# Fitting an antibody Fv to a UPF0033 domain

The target is a UPF0033 domain-containing protein from Gammaproteobacteria. The site combines its N-terminal loop with neighbouring strands and a short loop beyond them. Every structure and binding outcome here comes from computation, not measurement.

Target sequence: MTVEFSVDVELDATRLRCPMPLLKLKQQLNRMSVGQCIRVRATDKGSVRDFAAFLGQVGHRMLEQAEISDEFVFIIQKES

Starting Fv: VH: EVQLQQSGTVLARPGASVKMSCEASGYTFKNYNIHWVKQRPGQGLEWIGAINVAKGTTSYIQKFKGKAKLTAVTSTTSVYMELSSLTNEDSAVYYCTLQTYLGVLAYWGQGTLVTVSA VL: EIVLTQSPVTLSVTPGDSVSLSCRASRDIEYYLHWFQQTSHESPRLLIKYIKSLESGIPSRFSGSGSGTDFTLSINSVETEDFGMYFCQQNRSLPLTFGGGTKLEIK

In silico complex, binder last:
């Protein structure tokens, strides 16, 4: 990467099946301060829909997401 | 919405310097890095360099070291590029663009046209 | 410095045609390959990131594939707004580099 840039929290949720990636995300968000960002890596395709639904209800922000290689990667900002 | 608003067209003479601006809005300024890209008329895209606005650290392609200078002003959420010792080869559109957390250049300013002529 | 070579230089098609644009890297860049569109005097627009991940708001007729050194941008059923320049870009290492571009034009 060109210019160093990092998130506040890294979460490896790979090789976990629904609902475990979502549960781990919730645990990390509860420990974070408003404004902090978390990078989540997952391999279960269900996480894409699960995370979108959860964040829409609680109001945290999905800043970015991508499929990178064989992983689903999410950047999420805590809002409340 | 994320927006990068660039300063207007510059007409300059050979040997002069120009300083152009890129004003950011719609996001937390320190959370993203700003890159600069040159495009000569009818030609491709050439990366100039980048600034980490939180740390003030910069990176340049070798060709632009000593030629381009990137600075940031947090109070106005603005990044500046100064080009020195202008020549005809510096006539181009210059874009600022925003590097996201995933490292991609996702948002672009509208460009600043620089024309260098005697 | 990593060189990206795009081909063809120009591609002339009729709306409704499907096309593929090639980008070849001078060394292995893994999945650090992105595609941009630039239409008529506008700023570049990110289309696809990390080979195949479609950027938000980009029509599904755009897709990407490849790995390592060989990458392809595909457009299924070209529409009139798609004509313009297409650039690949790598961020595997500094300096960031762009391909020379492919011009997609109406036949």
């Amino acid at each position: 990467m060109t210019v160093e840039f990092s998130v506040d929290v890294e979460l490896d949720a790979t090789r976990l099946r629904c609902p475990m990636p979502l549960l781990k995300l919730k645990q990390q968000l509860n420990r974070m301060s408003v404004g902090q960002c978390i990078r989540v890596r997952a391999t279960d395709k269900g996480s894409v829909r699960d995370f979108a639904a959860f964040l829409g209800q609680v109001g945290h922000r999905m800043l970015e997401q991508a499929e990178i290689s064989d992983e689903f990667v999410f950047i999420i900002q805590k809002e409340s | 919405e994320v927006q990068l608003q660039q300063s207007g067209t510059v007409l300059a003479r050979p040997g002069a310097s120009v300083k152009m601006s890129c004003e950011a809005s719609g996001y937390t300024f320190k959370n993203y890095n700003i890159h600069w890209v040159k495009q000569r008329p009818g030609q491709g895209l050439e990366w100039i360099g980048a600034i980490n606005v939180a740390k003030g650290t910069t990176s340049y392609i070798q060709k632009f070291k000593g030629k381009a200078k990137l600075t940031a002003v947090t109070s106005t959420t603005s990044v500046y590029m100064e080009l020195s010792s202008l020549t005809n080869e510096d006539s181009a559109v210059y874009y600022c663009t925003l590097q996201t957390y995933l490292g991609v250049l996702a948002y672009w300013g509208q460009g600043t046209l620089v024309t260098v002529s005697a | 410095e990593i060189v990206l070579t795009q081909s063809p230089v120009t591609l002339s098609v009729t709306p409704g045609d499907s096309v593929s644009l090639s980008c070849r890297a001078s060394r292995d860049i893994e999945y650090y390959l992105h595609w941009f569109q630039q239409t008529s005097h506008e700023s570049p627009r990110l289309l696809i990131k990390y080979i195949k991940s479609l950027e938000s708001g980009i029509p599904s007729r755009f897709s990407g594939s490849g790995s390592g050194t060989d990458f392809t941008l595909s457009i299924n059923s070209v529409e009139t707004e798609d004509f313009g320049m297409y650039f690949c870009q790598q961020n595997r290492s500094l300096p960031l580099t762009f391909g020379g571009g492919t011009k997609l034009e109406i036949k």

HC and LC mark the binder's heavy and light chains, each numbered sequentially rather than by an antibody scheme. Each round builds on, and is compared with, the best design so far: the template.

## CDR-H3, CDR-L2 and nearby loops

In round 1, the HC Y101F + LC Y50D variant is predicted to lose a great deal of affinity. In the template, HC Tyr101 sits against a hydrophobic patch formed by target Phe5, Val7, Cys37, Leu63 and Ile75, while LC Tyr50 rests on target Ile68. The variant cannot be placed reliably, so there are no new contacts to compare. A carboxylate beside target Ile68 is a plausible liability, but neither substitution is tested alone.

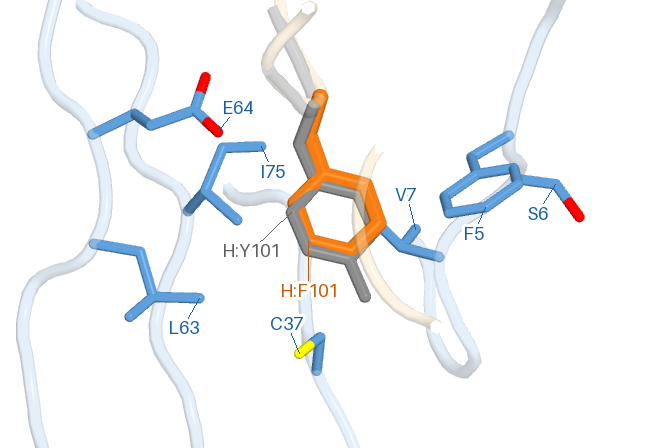
HC Y101F is shown near target Phe5, Val7, Leu63 and Ile75, with the old side chain gray, the new one orange and target residues blue. These views use one predicted model apiece and draw its polar contacts as dashes; only those that persist from model to model count as bonds in the text.

Round 2 brings HC Y32R + HC Y101I, which in silico should raise affinity, and the pair enters the template. HC Ile101 keeps the backbone hydrogen bond to target Glu64 but covers only Ile75 of the patch. HC Arg32, like the tyrosine before it, just grazes the target. Elsewhere, HC Asn31 reaches target Phe5 and LC Lys52 gains a salt bridge to target Asp70, while HC Asn33 leaves target Val3. With less packing at HC position 101, the benefit may be indirect.

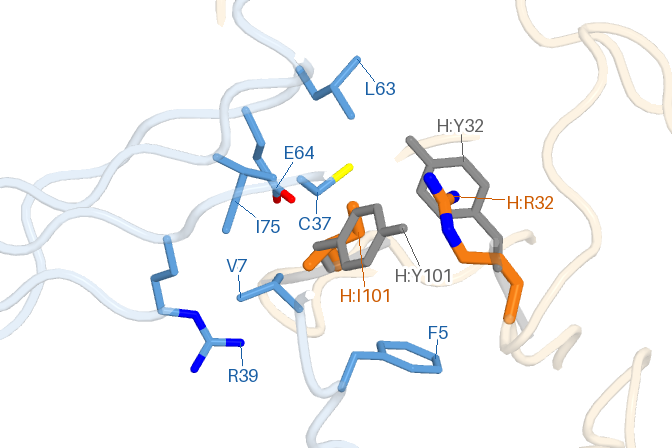
HC Y101I + HC Y32R are shown with target Phe5, Leu63, Glu64 and Ile75.

With LC Y50F in round 3, the modelled interaction is reinforced, and this substitution is carried forward too. The ring stays on target Ile68 and now also meets target Ala66. Both are nonpolar, so dropping the hydroxyl probably lets the ring settle without burying a polar group.

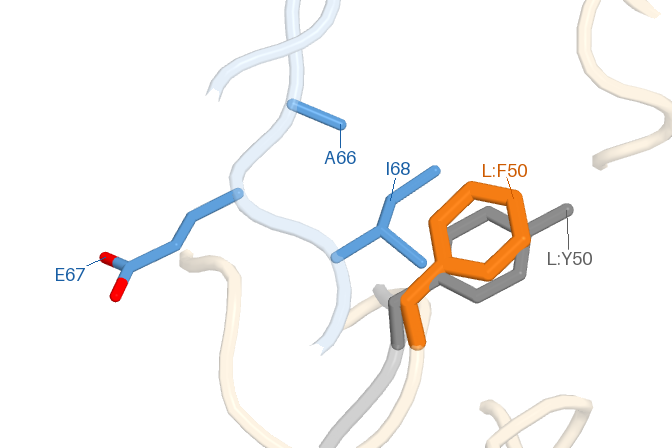
LC Y50F is shown beside target Ala66, Glu67 and Ile68.

For round 4, the change is HC N52A + HC I101F, and the computed verdict is stabilizing, so both join the template. HC Phe101 keeps the backbone hydrogen bonds that the isoleucine by now makes to target Phe5 and Glu64. Its packing spreads from target Ile75 to Phe5, Ser6, Val7, Cys37 and Leu63. HC position 52 only trades a faint touch on target Phe5 for one on Met1.

Nearby, HC Thr28 switches its hydrogen bond from target Gln77 to Arg61, HC Phe29 reaches target Gln77, and LC Lys49 forms a salt bridge with target Glu64. Fuller coverage of the patch is an appealing explanation, though the alanine's share cannot be separated out.

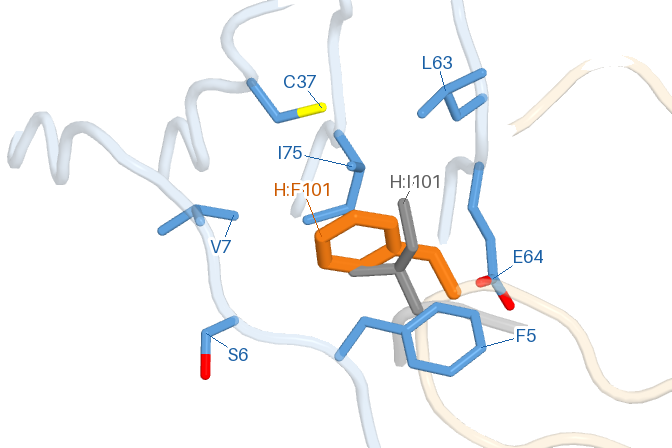
HC I101F is shown among target Phe5, Val7, Cys37, Leu63 and Ile75.

## CDR-H1 and the light-chain rim

Round 5's HC R32K variant is expected to lose affinity sharply. Both side chains are positive and only brush target Phe5, so their own contacts do not explain it. HC Thr28 loses its bond to target Arg61 and HC Phe29 comes off target Phe5, suggesting that arginine helps position CDR-H1.

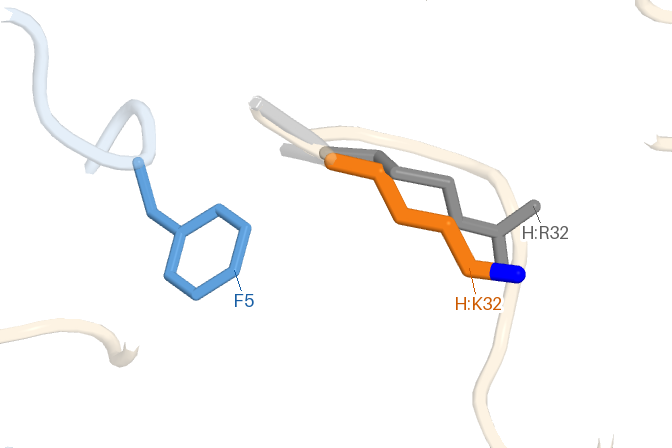
HC R32K is shown near target Phe5, with the old binder superposed on the new pose.

In round 6, HC R32F + HC F101Y should lower affinity in silico. HC position 32 remains peripheral, and HC Tyr101 keeps its backbone bonds and most of its packing, missing only target Ser6. However, HC Phe29 lets go of target Phe5, Cys37 and Gln77. Either the added hydroxyl or the missing arginine could be disturbing that ring.

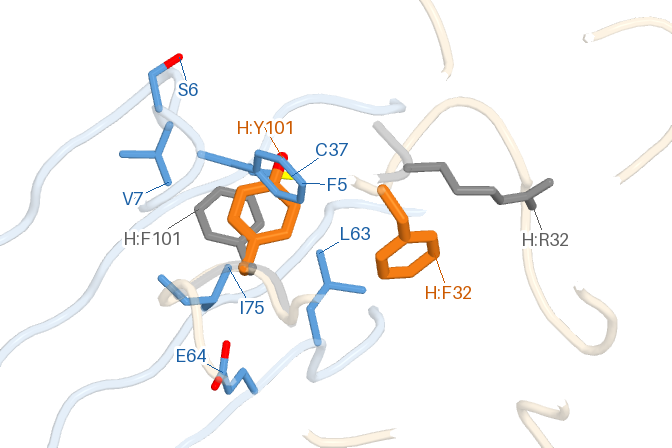
HC F101Y + HC R32F are shown with target Phe5, Ser6, Cys37 and Leu63.

With LC Y31G + LC N91D in round 7, the predicted interaction is badly undermined. LC Tyr31 lies against target Ile68, which glycine hardly reaches. LC Asn91 contacts target Val3, whereas aspartate finds no lasting partner. Some packing appears elsewhere, but HC Asn31 and HC Asn33 both leave target Phe5. Removing a ring and placing a charge near valine could each be costly.

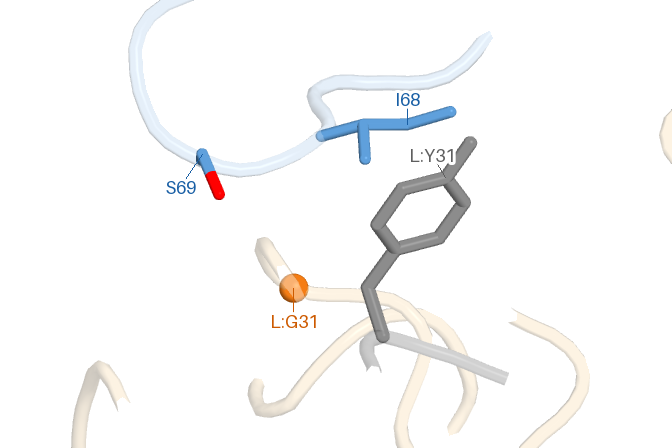
LC Y31G is shown next to target Ile68 and Ser69.

Round 8 tries HC T28N, and the computed verdict is neutral, so the template keeps threonine. Where threonine hydrogen-bonds to target Arg61, asparagine lies against that residue and bonds to it through the backbone. The two arrangements appear to serve about equally well.

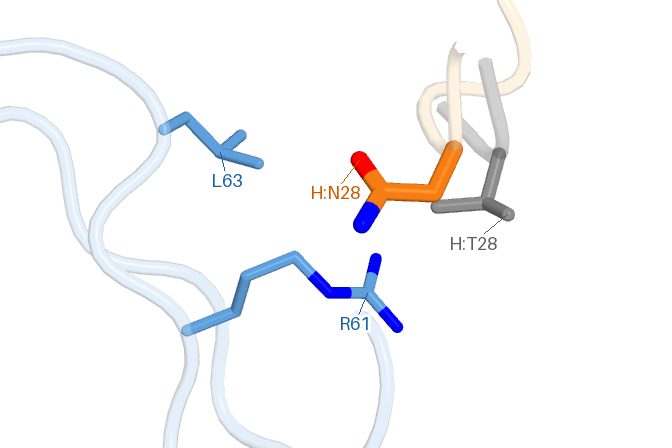
HC T28N is shown with target Arg61 and Leu63.

## Facing the target's N-terminus

The HC T58V variant of round 9 is predicted to keep its affinity, and the template stays as it is. Threonine and valine are similar in shape and both merely skim target Met1, so the hydroxyl probably contributes little.

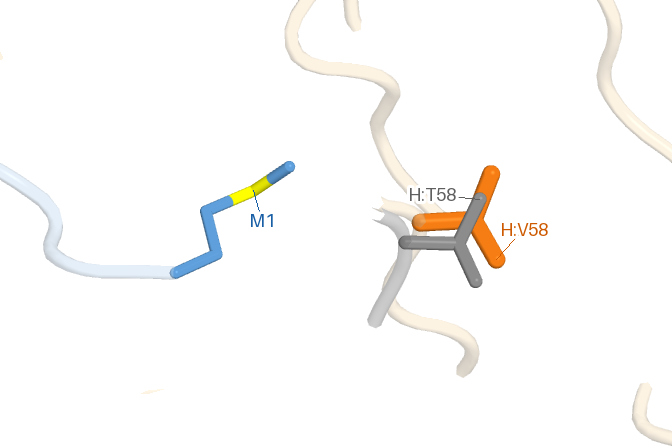
HC T58V is shown near target Met1.

In silico, round 10's HC Q99F should lower affinity greatly. HC Gln99 hydrogen-bonds to the backbone of target Val3 and leans on target Phe5. Phenylalanine instead meets target Thr2 and Glu4, and the pose shifts, breaking CDR-H1's existing contacts from HC Thr28 to target Arg61 and from HC Asn31 to target Phe5. An exposed backbone likely suits an amide better than a bulky ring that cannot supply the bond.

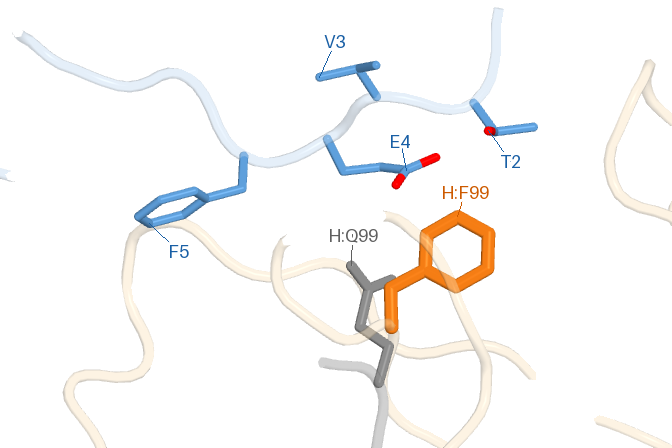
HC Q99F is shown along target Thr2, Val3, Glu4 and Phe5.

Owing to HC A52W in round 11, the modelled interaction is severely weakened. Alanine sits just within reach of target Met1, yet the much larger tryptophan makes no stable target contact. HC Ala50 loses target Met1, HC Phe29 loses target Gln77 and HC Phe101 loses target Ser6. The indole may be crowding its own neighbours.

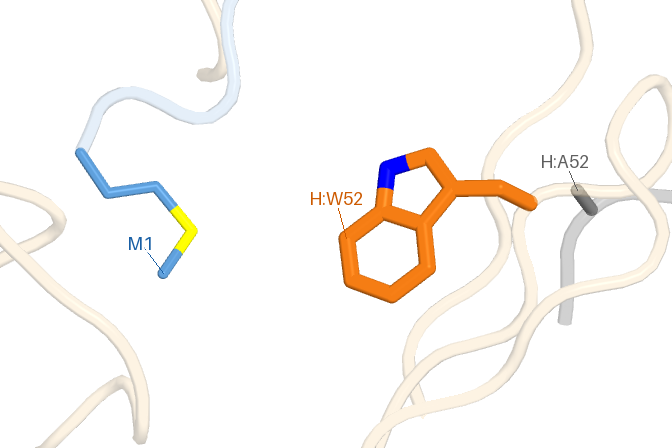
HC A52W is shown with target Met1.

## The hydrophobic patch and the acidic edge

Round 12 pairs HC F101Y + LC S53N, a change computed to be destabilizing. LC Asn53 retains serine's contact with target Ala66 and its bond to the target Glu67 backbone, but no longer packs against that glutamate. HC Tyr101 again misses target Ser6, and HC Phe29 loses the same partners as in round 6. That repetition hints that the hydroxyl interferes where both rings share the patch, although tyrosine is not tested alone.

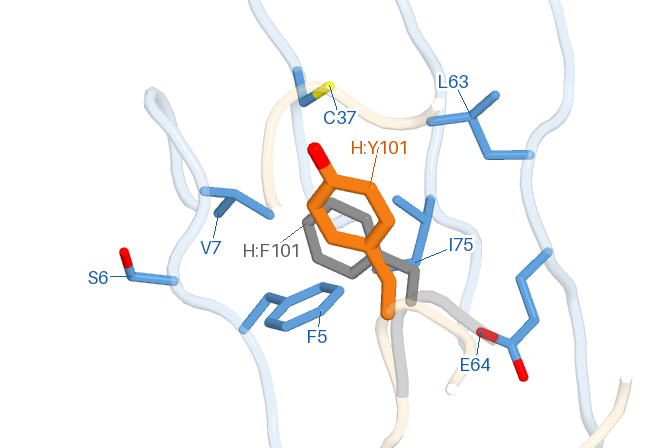
HC F101Y is shown against target Phe5, Ser6, Cys37 and Ile75.

In round 13, the HC Y27M + LC K52N variant is expected to lose much of its affinity. LC Lys52 forms salt bridges with target Glu67 and Asp70, while the shorter, neutral asparagine holds neither. HC Met27 gives up only a glancing contact with target Phe5, but the adjacent HC Thr28 and HC Phe29 also lose contacts. Lost charge pairing and an unsettled CDR-H1 may both contribute.

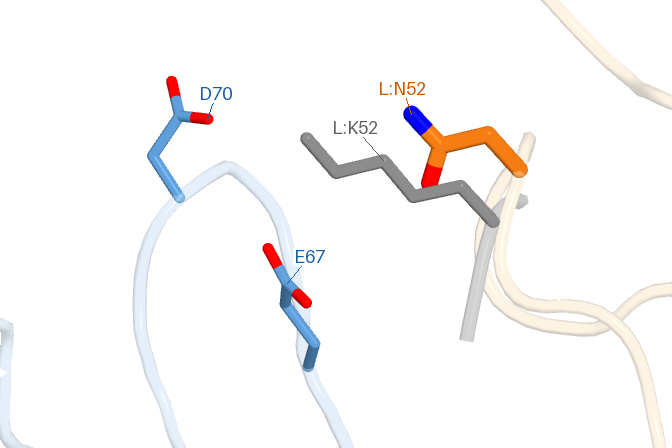
LC K52N is shown with target Glu67 and Asp70.

Round 14's HC N33V + HC T100R should, by computation, lower affinity. HC Arg100 replaces threonine's hydrogen bond to target Glu64 with a salt bridge, but LC Lys49 loses its own bridge to that glutamate. HC Val33 keeps asparagine's contact with target Phe5 and drops the one with Met1. The arginine may simply compete for a charge that is already paired.

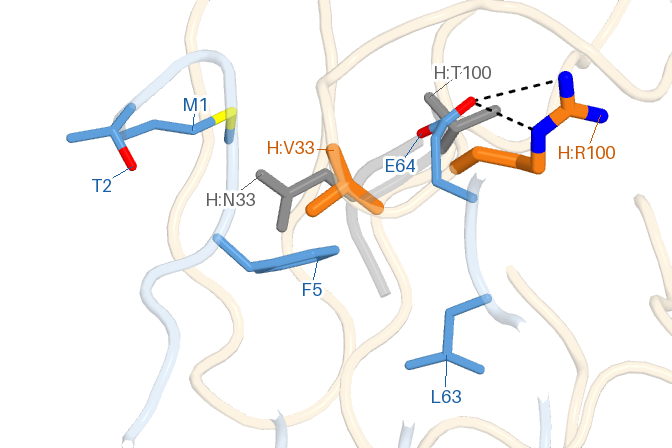
HC T100R + HC N33V are shown with target Met1, Phe5 and Glu64.

With HC F101Y + LC F50Y in round 15, the predicted interaction is strongly undermined. LC Tyr50 loses target Ala66, reversing round 3. HC Tyr101 loses target Ser6 and the backbone pairing with target Phe5, and CDR-H1 loosens as well. Both substitutions return a hydroxyl to a largely nonpolar surface, which probably suits bare rings better.

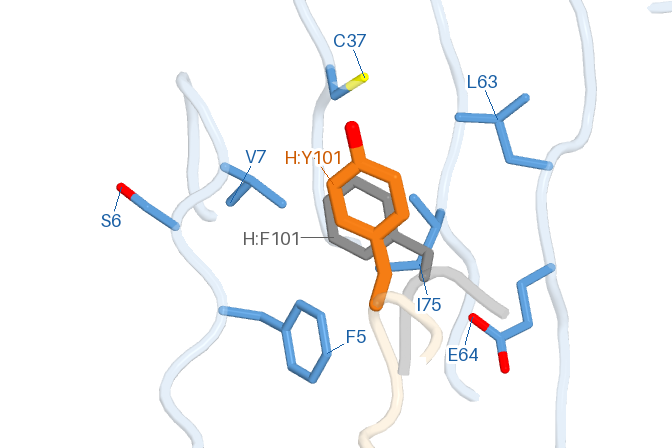
HC F101Y is shown among target Phe5, Ser6, Val7 and Glu64.

For round 16, the change is HC F29L + HC F101S, and the modelled verdict is heavily destabilizing. HC Leu29 keeps target Phe5, Cys37 and Leu63 but falls short of Gln77. HC Ser101 adds a hydrogen bond to target Glu64, yet loses target Ser6, Val7, Cys37 and Leu63 along with the backbone pairing to Phe5. The new polar bond apparently cannot repay so much lost packing.

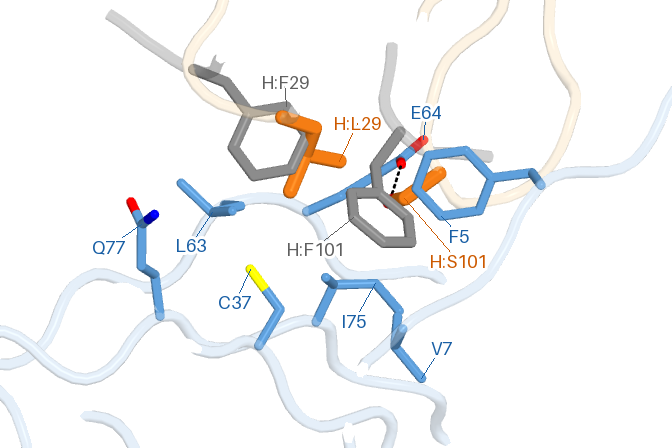
HC F101S + HC F29L are shown with target Phe5, Cys37, Leu63, Glu64 and Gln77.

## The whole interface

The best design is the round 4 template, predicted to bind far better than the start. It differs from the starting Fv by HC Y32R + HC N52A + HC Y101F + LC Y50F, and its interface is modelled with confidence.

Final Fv: VH: EVQLQQSGTVLARPGASVKMSCEASGYTFKNRNIHWVKQRPGQGLEWIGAIAVAKGTTSYIQKFKGKAKLTAVTSTTSVYMELSSLTNEDSAVYYCTLQTFLGVLAYWGQGTLVTVSA VL: EIVLTQSPVTLSVTPGDSVSLSCRASRDIEYYLHWFQQTSHESPRLLIKFIKSLESGIPSRFSGSGSGTDFTLSINSVETEDFGMYFCQQNRSLPLTFGGGTKLEIK

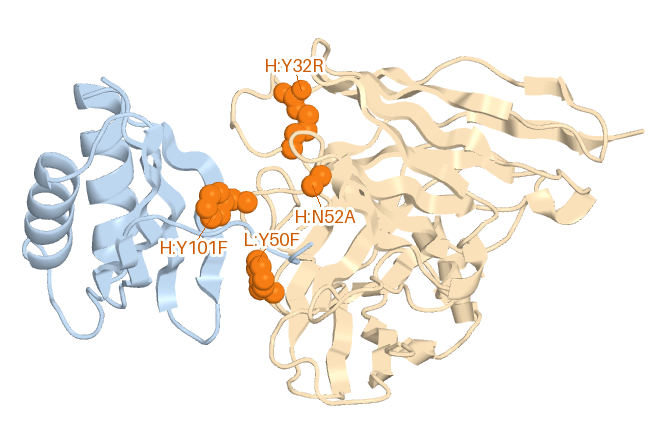
The final complex is shown with the target pale blue, the binder pale orange and side chains that differ from the start as orange spheres.

The predictions favor phenylalanines at HC positions 29 and 101, sharing the hydrophobic patch around target Phe5, Cys37 and Leu63, and another at LC position 50 over target Ala66 and Ile68, flanked by LC Tyr31. Around these rings they favor matched polar partners: HC Gln99 for the target Val3 backbone, HC Thr100 and LC Lys49 for target Glu64, LC Lys52 for target Glu67 and Asp70, and threonine or asparagine at HC position 28 for target Arg61. They also prefer arginine at HC position 32, despite its scant direct contact.

They disfavor bulky rings at HC positions 52 and 99. With less certainty, because these substitutions come in pairs, they also argue against hydroxyl-bearing side chains at HC position 101, aspartate at LC positions 50 or 91, and a second positive charge competing for target Glu64.